# Recognising a mixed surface on a Pseudomonas oxidase domain

A binder for this site had to cover exposed hydrophobic side chains while accommodating the charged groups scattered among them, across a helix, neighbouring strands and loops. The target was a pyridoxamine 5'-phosphate oxidase N-terminal domain-containing protein from Pseudomonas, and the binder was a 92-residue miniprotein. All structures and effects described here were computed, and remain plausible but untested predictions.

Target sequence: MLDLILAKVWSDLSIPVGGIPNPFRLMQLATVNTEGQPKVSTVVLRHADASTKSIIFYVDKRSAKLAEILAEPRVGITSVDPSGKRQLRVEGLGELLSDVSLLARHWEQARGRTQALFRHGRIPGEAISSPSTAYETHMDGFKNFALLAVHLRQIEWLDLTQDIHQRARFILQGDHWQAGWIAP

Starting binder: SEEDNAELWELLNEAFDLLMQLYREEEEGDDSPPSRRKRSSLRRRIAKLLIEAGKVLKKADKGGEPNQFFANAYAAAVAAFAESVKKSKKKQ

A model of the two together, with the target as the first chain:
């Protein structure tokens, strides 16, 4: 049963963007800023790689979360499926990927609406006088485009769909996942 | 194809849900006739889904590139189901 759950988790994480609905496409990423303060932001799952045990997000180089991850690479993630009754919790290490060929490949594969997110002239989180101000200027979106890899060290899966709740934990030990049931 | 992988994922998602229910019924259910009938009904429904998923997986494989994670999830589902069937035969 635990092996099935882990296979299902990777199956869901691997769903391509733009195809069938990925139940965990939206993730809440927890970081620690340089002052030790917890920060949380929503990120969109773009890729999963079981061989490297990693997941990939597109992030804006101007975002505070990059400086946070560079200073403190330990991150936490939660995601909840559309029903609200199945949840993923992961812990891992964030890495800003710098390979230009990899960046260019992901940028070219990104849809125009995704690319547009990186073209806005205002820095994410900048104070503005009205919402429309964020869209008044544009710039080269690729120079603002970054890849954040999160190398998974722990996965928790929670199932609330039945009266008795089930919670599983998978801890990376070397190159394999040690699985166990834990209290919900 | 993407259509084959989408169909495979839908079938596997339903089979997974039923396998989770079956696991609970095997761990927490009693030996009463209603409980035995519920487990047997779940096993029949899972078997039908896995047969159909296997057909779609073969079709996707002939088309060149089934999603490896969906294929791995299928294999894990078949293994979990086979263990349930073994347990039920030992209790009979």
């Amino acid at each position: 049963m635990l092996d099935l759950i882990l296979a299902k988790v990777w199956s869901d994480l691997s769903i391509p963007v733009g195809g069938i609905p990925n139940p965990f496409r939206l993730m809440q990423l927890a970081t620690v800023n340089t002052e030790g303060q917890p920060k949380v932001s929503t990120v969109v799952l773009r890729h999963a790689d079981a061989s490297t045990k990693s997941i990939i997000f597109y992030v804006d180089k101007r975002s505070a979360k990059l400086a946070e991850i560079l200073a403190e690479p330990r991150v936490g993630i939660t995601s909840v499926d559309p029903s609200g009754k199945r949840q993923l919790r992961v812990e891992g290490l964030g890495e800003l990927l710098s390979d230009v060929s990899l960046l260019a490949r992901h940028w070219e594969q990104a849809r125009g609406r995704t690319q547009a997110l990186f073209r806005h002239g205002r820095i994410p989180g900048e104070a503005i006088s009205s919402p429309s101000t964020a869209y008044e200027t544009h710039m080269d979106g690729f120079k603002n485009f970054a890849l954040l890899a999160v190398h998974l060290r722990q996965i928790e899966w929670l199932d609330l769909t039945q009266d008795i709740h089930q919670r599983a934990r998978f801890i990376l030990q070397g190159d394999h996942w040690q699985a166990g049931w834990i209290a919900p | 194809s993407e259509e084959d992988n989408a169909e495979l994922w839908e079938l596997l998602n339903e089979a997974f849900d039923l396998l989770m229910q079956l696991y609970r019924e095997e761990e927490e259910g009693d030996d009463s006739p209603p409980s035995r009938r519920k487990r047997s009904s779940l096993r029949r429904r899972i078997a039908k889904l896995l047969i159909e998923a296997g057909k779609v997986l073969k079709k996707a494989d002939k088309g060149g590139e089934p999603n490896q994670f969906f294929a791995n999830a299928y294999a894990a589902a078949v293994a979990a189901f086979a263990e349930s069937v073994k347990k039920s035969k030992k209790k009979q």

The binder's first and third helices faced the target. Each mutant was made from, and compared with, the parent sequence, meaning the best design up to that point.

## The face of the first helix

The first mutant assessed carried M20I and S40A, and was predicted to fall far short of the parent sequence. Binder M20 had lain against the target's M1, I5 and W157, while S40, in the second helix, had no lasting contact. Isoleucine is shorter and stiffer than methionine, but the mutant could not be placed reliably, so the cause remained open.

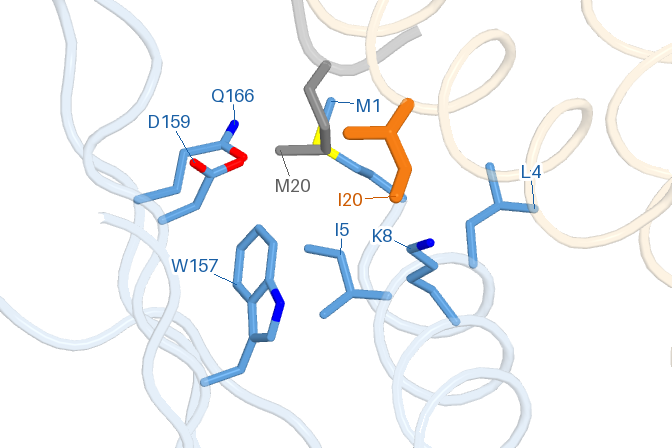
M20I near target M1, I5 and W157, with the old side chain gray, the new one orange and target residues blue. Each close-up shows one of several predicted models, with close polar atoms joined by dashes; the discussion ignores those that don't recur across predictions.

W9H with E10R appeared to make the binder much less potent in the model. Binder W9 had hydrogen-bonded to target D12 and covered I15, I20 and P23. The smaller histidine kept only target I15 and I20, and position 10 made no stable contact before or after. The binder also moved, drawing its F16 away from target I5, R86 and W157. The indole's combination of a broad face and a hydrogen-bond donor may have helped hold the helix in register.

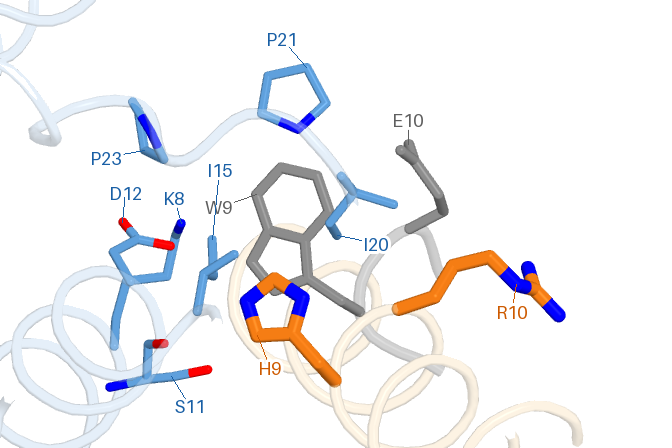
W9H and E10R, with target D12, I15, I20 and P23.

W9H, F16L and E28R together weakened predicted binding. In a displaced complex, binder H9 hydrogen-bonded to target S11 instead of D12. Binder F16 had nestled among target L4, I5, K8, R86 and W157, whereas leucine met only A7 and K8. Binder R28 lost the glutamate's contact with target I164, and the salt bridge from binder D17 to target R86 disappeared. New polar contacts apparently did not compensate.

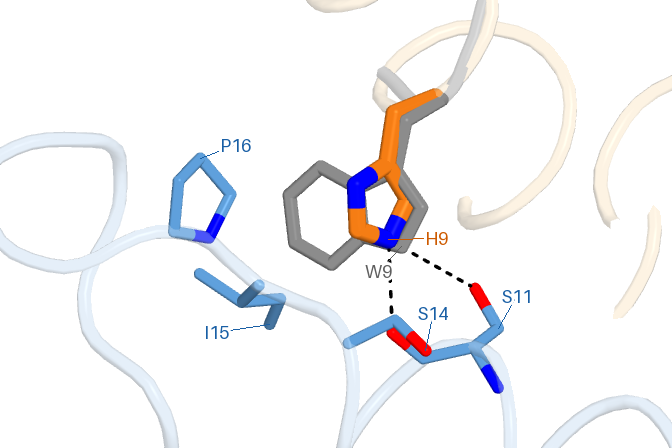
W9H near target S11, S14 and I15, with the old binder laid onto the new pose.

When M20I, R24Q and A73S were assessed, the modelled binder badly underperformed the parent sequence. Binder R24 had rested against target Q162 and Q166, and A73, in the third helix, against target A7. Besides reshaping position 20, the mutations removed a charge and put a hydroxyl at a nonpolar contact. No dependable complex emerged to separate these effects.

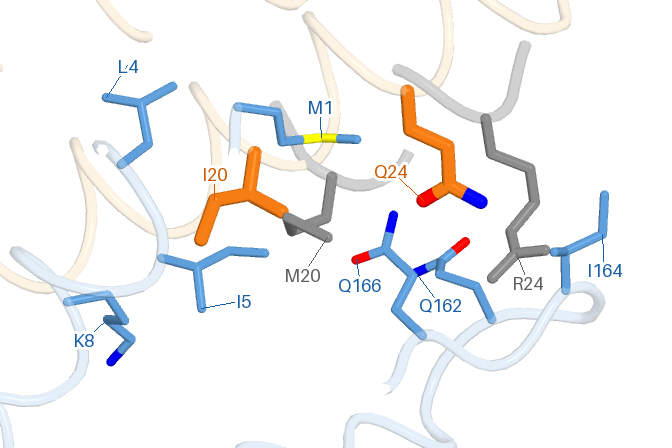
M20I and R24Q, with target M1, I5, Q162 and Q166.

## The flanks of the third helix

P66V with K90A seemed to render the binder more potent in prediction, and this mutant became the parent sequence. Neither position, one in the preceding loop and one near the helix's end, engaged the target consistently, and binder W9 lost its contact with target P23. The contacts did not explain the gain, although an effect on the binder's own fold was conceivable.

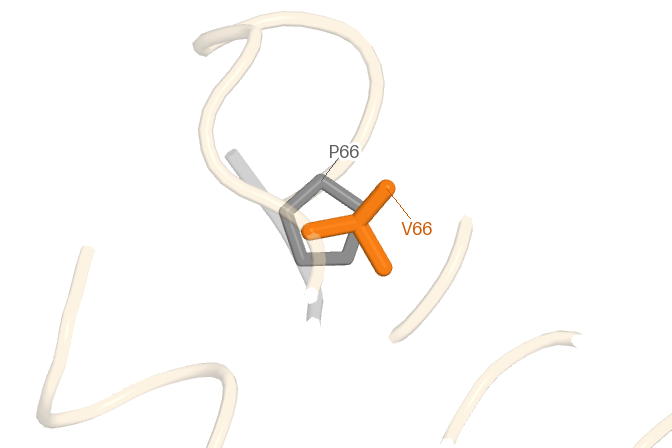
P66V, with no target residue near enough to be drawn.

## The hydrophobic centre and the polar loop

F16L with R24Q sharply weakened predicted binding. In the new parent sequence, R24 formed a salt bridge with target D159 and hydrogen bonds with T161 and Q166. Neutral glutamine gave these up, reaching Q162 and the backbone of I164. Binder L16 left target L4, I5 and W157 for A7, retaining K8, and the whole binder slid. Lost charge pairing and poorer filling of the hydrophobic patch were both plausible causes.

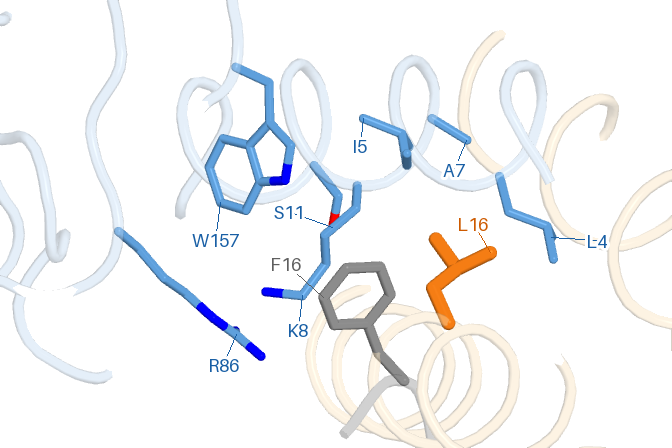
F16L among target L4, I5, A7, K8 and W157.

Assessment of R24K, F70I and A73K gave a binder expected to perform far below the parent sequence. Lysine kept the charge at position 24 but lacked arginine's planar array of donors. Binder F70 had covered target S11, I15 and I20, and lysine at 73 brought bulk and charge where a methyl group had met target A7. With no trustworthy placement, any of these could have been responsible.

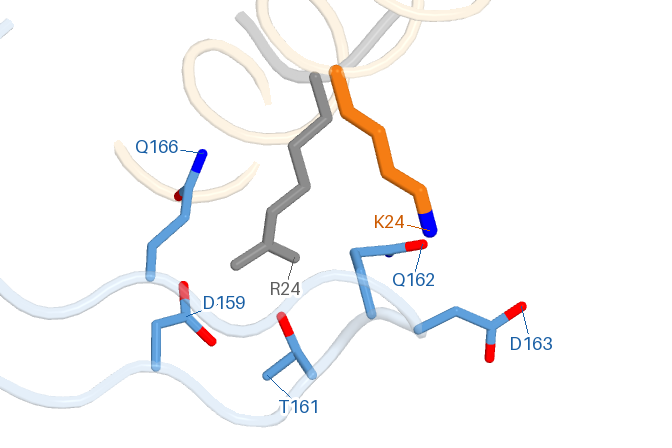
R24K near target D159, T161 and Q166, with the mutant laid onto the earlier design's pose.

R24Q with A76I looked likely to leave the binder much less potent. Binder Q24 retained only target Q162, losing the arginine's polar network. In the third helix, I76 touched target D3 and A7 as well as L4, but binder A80 lost L4. The larger side chain may have held the helix away, so additional contacts did not necessarily mean a closer fit.

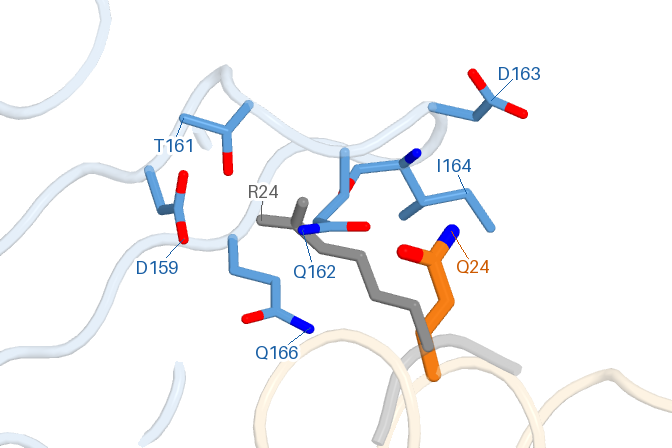
R24Q beside target D159, T161, Q162 and Q166.

F16M, N72M and A77I greatly reduced computed binding. Methionine replaced the rigid ring seated against target L4, I5, K8 and W157 with a flexible chain. Binder N72 and A77 had only grazed target A7 and L4, respectively. The added hydrophobic bulk yielded no credible complex, leaving the individual contributions unknown.

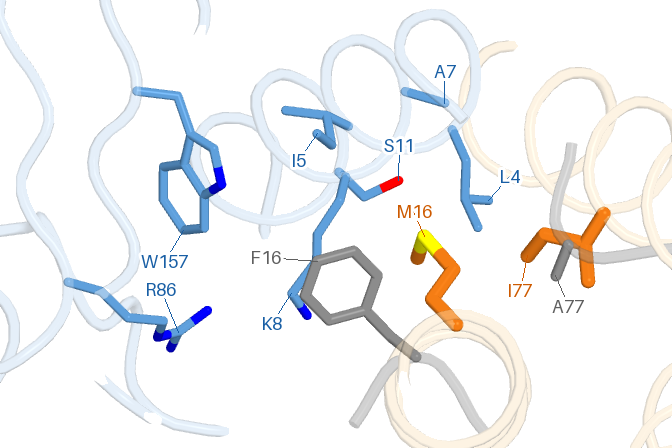
F16M and A77I, with target L4, I5, A7 and W157.

Assessed together, F16W, R24I and F69I were predicted to underperform the parent sequence by a wide margin. Tryptophan enlarged the central ring, isoleucine at 24 could form no side-chain hydrogen bonds, and isoleucine at 69 shortened a residue that had spanned target W10, S11, S14 and A50. The binding arrangement was too uncertain to show which mattered.

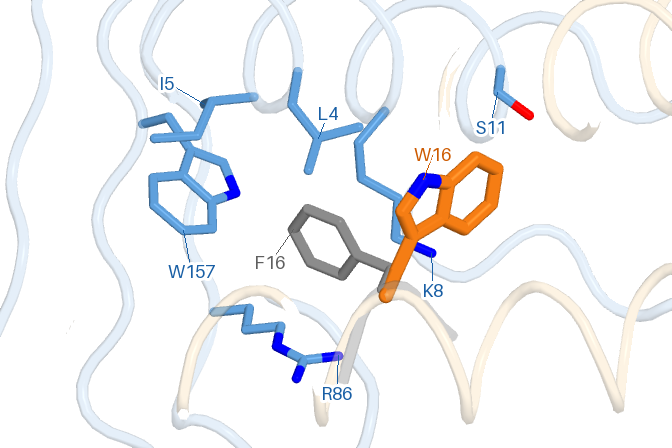
F16W among target L4, I5, K8 and W157.

## The rim of the interface

A6Y with N13Q appeared to lower the binder's predicted potency. At the start of the first helix, tyrosine touched target I20 as alanine had, and binder Q13 preserved the asparagine's hydrogen bond to target K8. The larger residues found no new partners, and the contacts offered no clear reason for the decline.

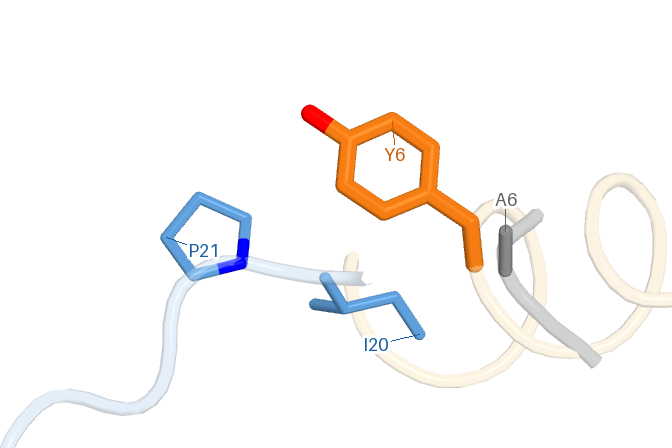
A6Y beside target I20 and P21.

F16L, R24Q and F69M weakened modelled binding. Binder M69 kept all the phenylalanine's partners, but L16 lost target I5 and W157, and Q24 exchanged the salt bridge to target D159 for contacts with I164. Binder W9 regained target P23, and binder M20 reached target D159 and Q166. The deficit was smaller than with F16L and R24Q alone, suggesting that methionine at 69 helped in this setting.

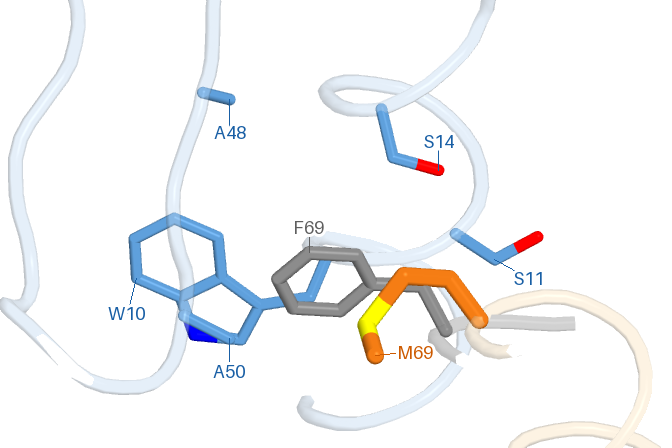
F69M against target W10, S11, S14 and A50.

On assessment, the mutant with F69W and A76S was expected to underperform the parent sequence. Despite its size, binder W69 lost target W10 while keeping S11, S14 and A50. Binder S76 still met target L4, now placing a hydroxyl near a leucine. A poorly fitting ring or a polarity mismatch could have accounted for the result.

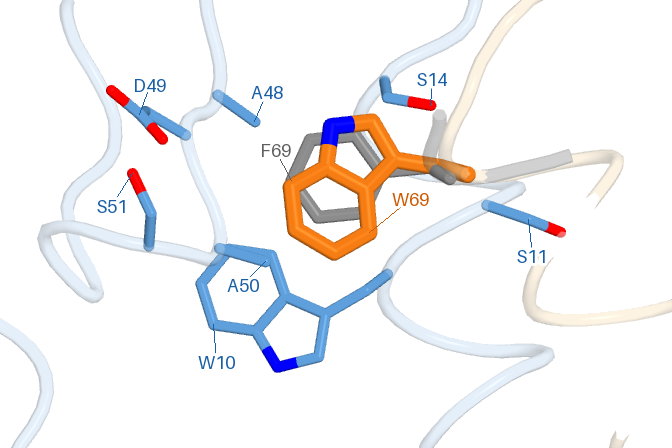
F69W near target W10, S11, S14 and A50.

## Position 20 and the ends of the contact surface

M20W with E27Y seemed to render the binder far less potent in the model. Binder M20 had lain against target M1 and I5, and E27 had merely brushed target Q166. Two large rings may have crowded this end of the first helix, but no reliable complex was available to confirm it.

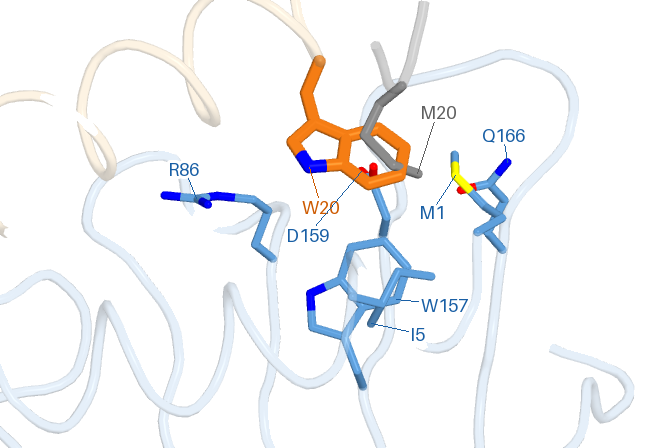
M20W among target M1, I5, W157 and Q166.

M20I, G63A and F69M improved predicted binding and were carried into the parent sequence. Binder I20 left target M1 and I5 for W157 and Q162, while M69 retained target W10, S14 and A50. Binder A63 stayed off the interface, though alanine generally stabilises a helix better than glycine. Binder N13 added contact with target K8, and R24 traded its salt bridge to target D159 for one to D163. No single mutation could be credited, and the earlier poor results with M20I suggested that its context mattered.

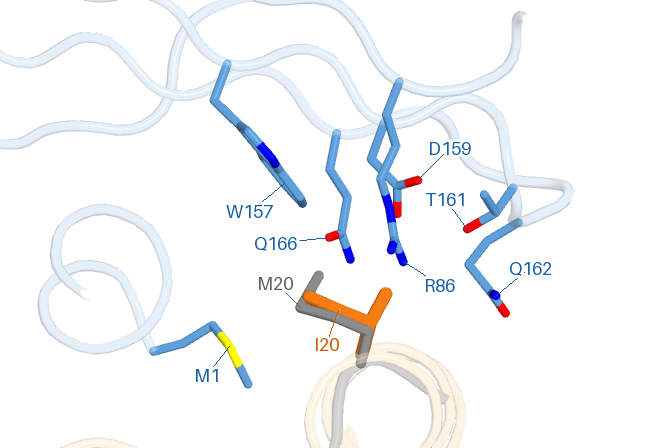
M20I near target M1, W157 and Q162.

W9F with R24E severely weakened computed binding, and the mutant had no well-defined position on the target. Phenylalanine lacked the indole NH that had bonded to target D12. Glutamate reversed the charge that had paired with target D163, which would be expected to turn attraction into repulsion.

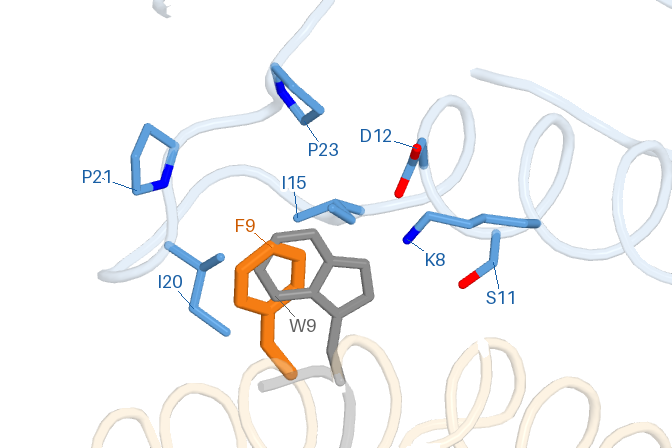
W9F near target D12, I15, I20 and P23.

## What the site asked of a binder

The best design combined M20I, G63A, P66V, F69M and K90A. It was predicted to bind far better than the starting binder, through a confidently modelled interface.

Final binder: SEEDNAELWELLNEAFDLLIQLYREEEEGDDSPPSRRKRSSLRRRIAKLLIEAGKVLKKADKAGEVNQMFANAYAAAVAAFAESVKKSKAKQ

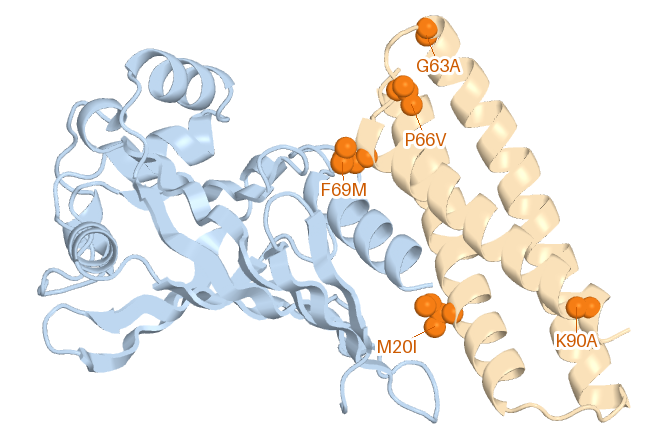
The final complex, with the target pale blue, the binder pale orange and side chains that differ from the start shown as orange spheres.

The predictions favored a first helix with tryptophan at 9 to bond with target D12 and cover I15, I20 and P23, phenylalanine at 16 among target L4, I5 and W157, and arginine at 24 facing target D159 or D163. Every mutant altered at these positions fared worse, although each carried other mutations too. Isoleucine at 20 suited the final combination. Binder N13 and D17 supplied polar partners for target K8 and R86, while L19 and Y23 covered target L4, M1 and W181. Binder E28 lay near the like-charged target D163, a possible liability.

On the third helix, the predictions favored flexible methionine at 69 beside target W10, retention of phenylalanine at 70 against target I15, and small alanines at 73 and 76 against target A7 and L4. They argued against combinations that put tryptophan at 16, 20 or 69, added bulk or polarity at those alanines, or removed the arginine from the target's acidic loop region.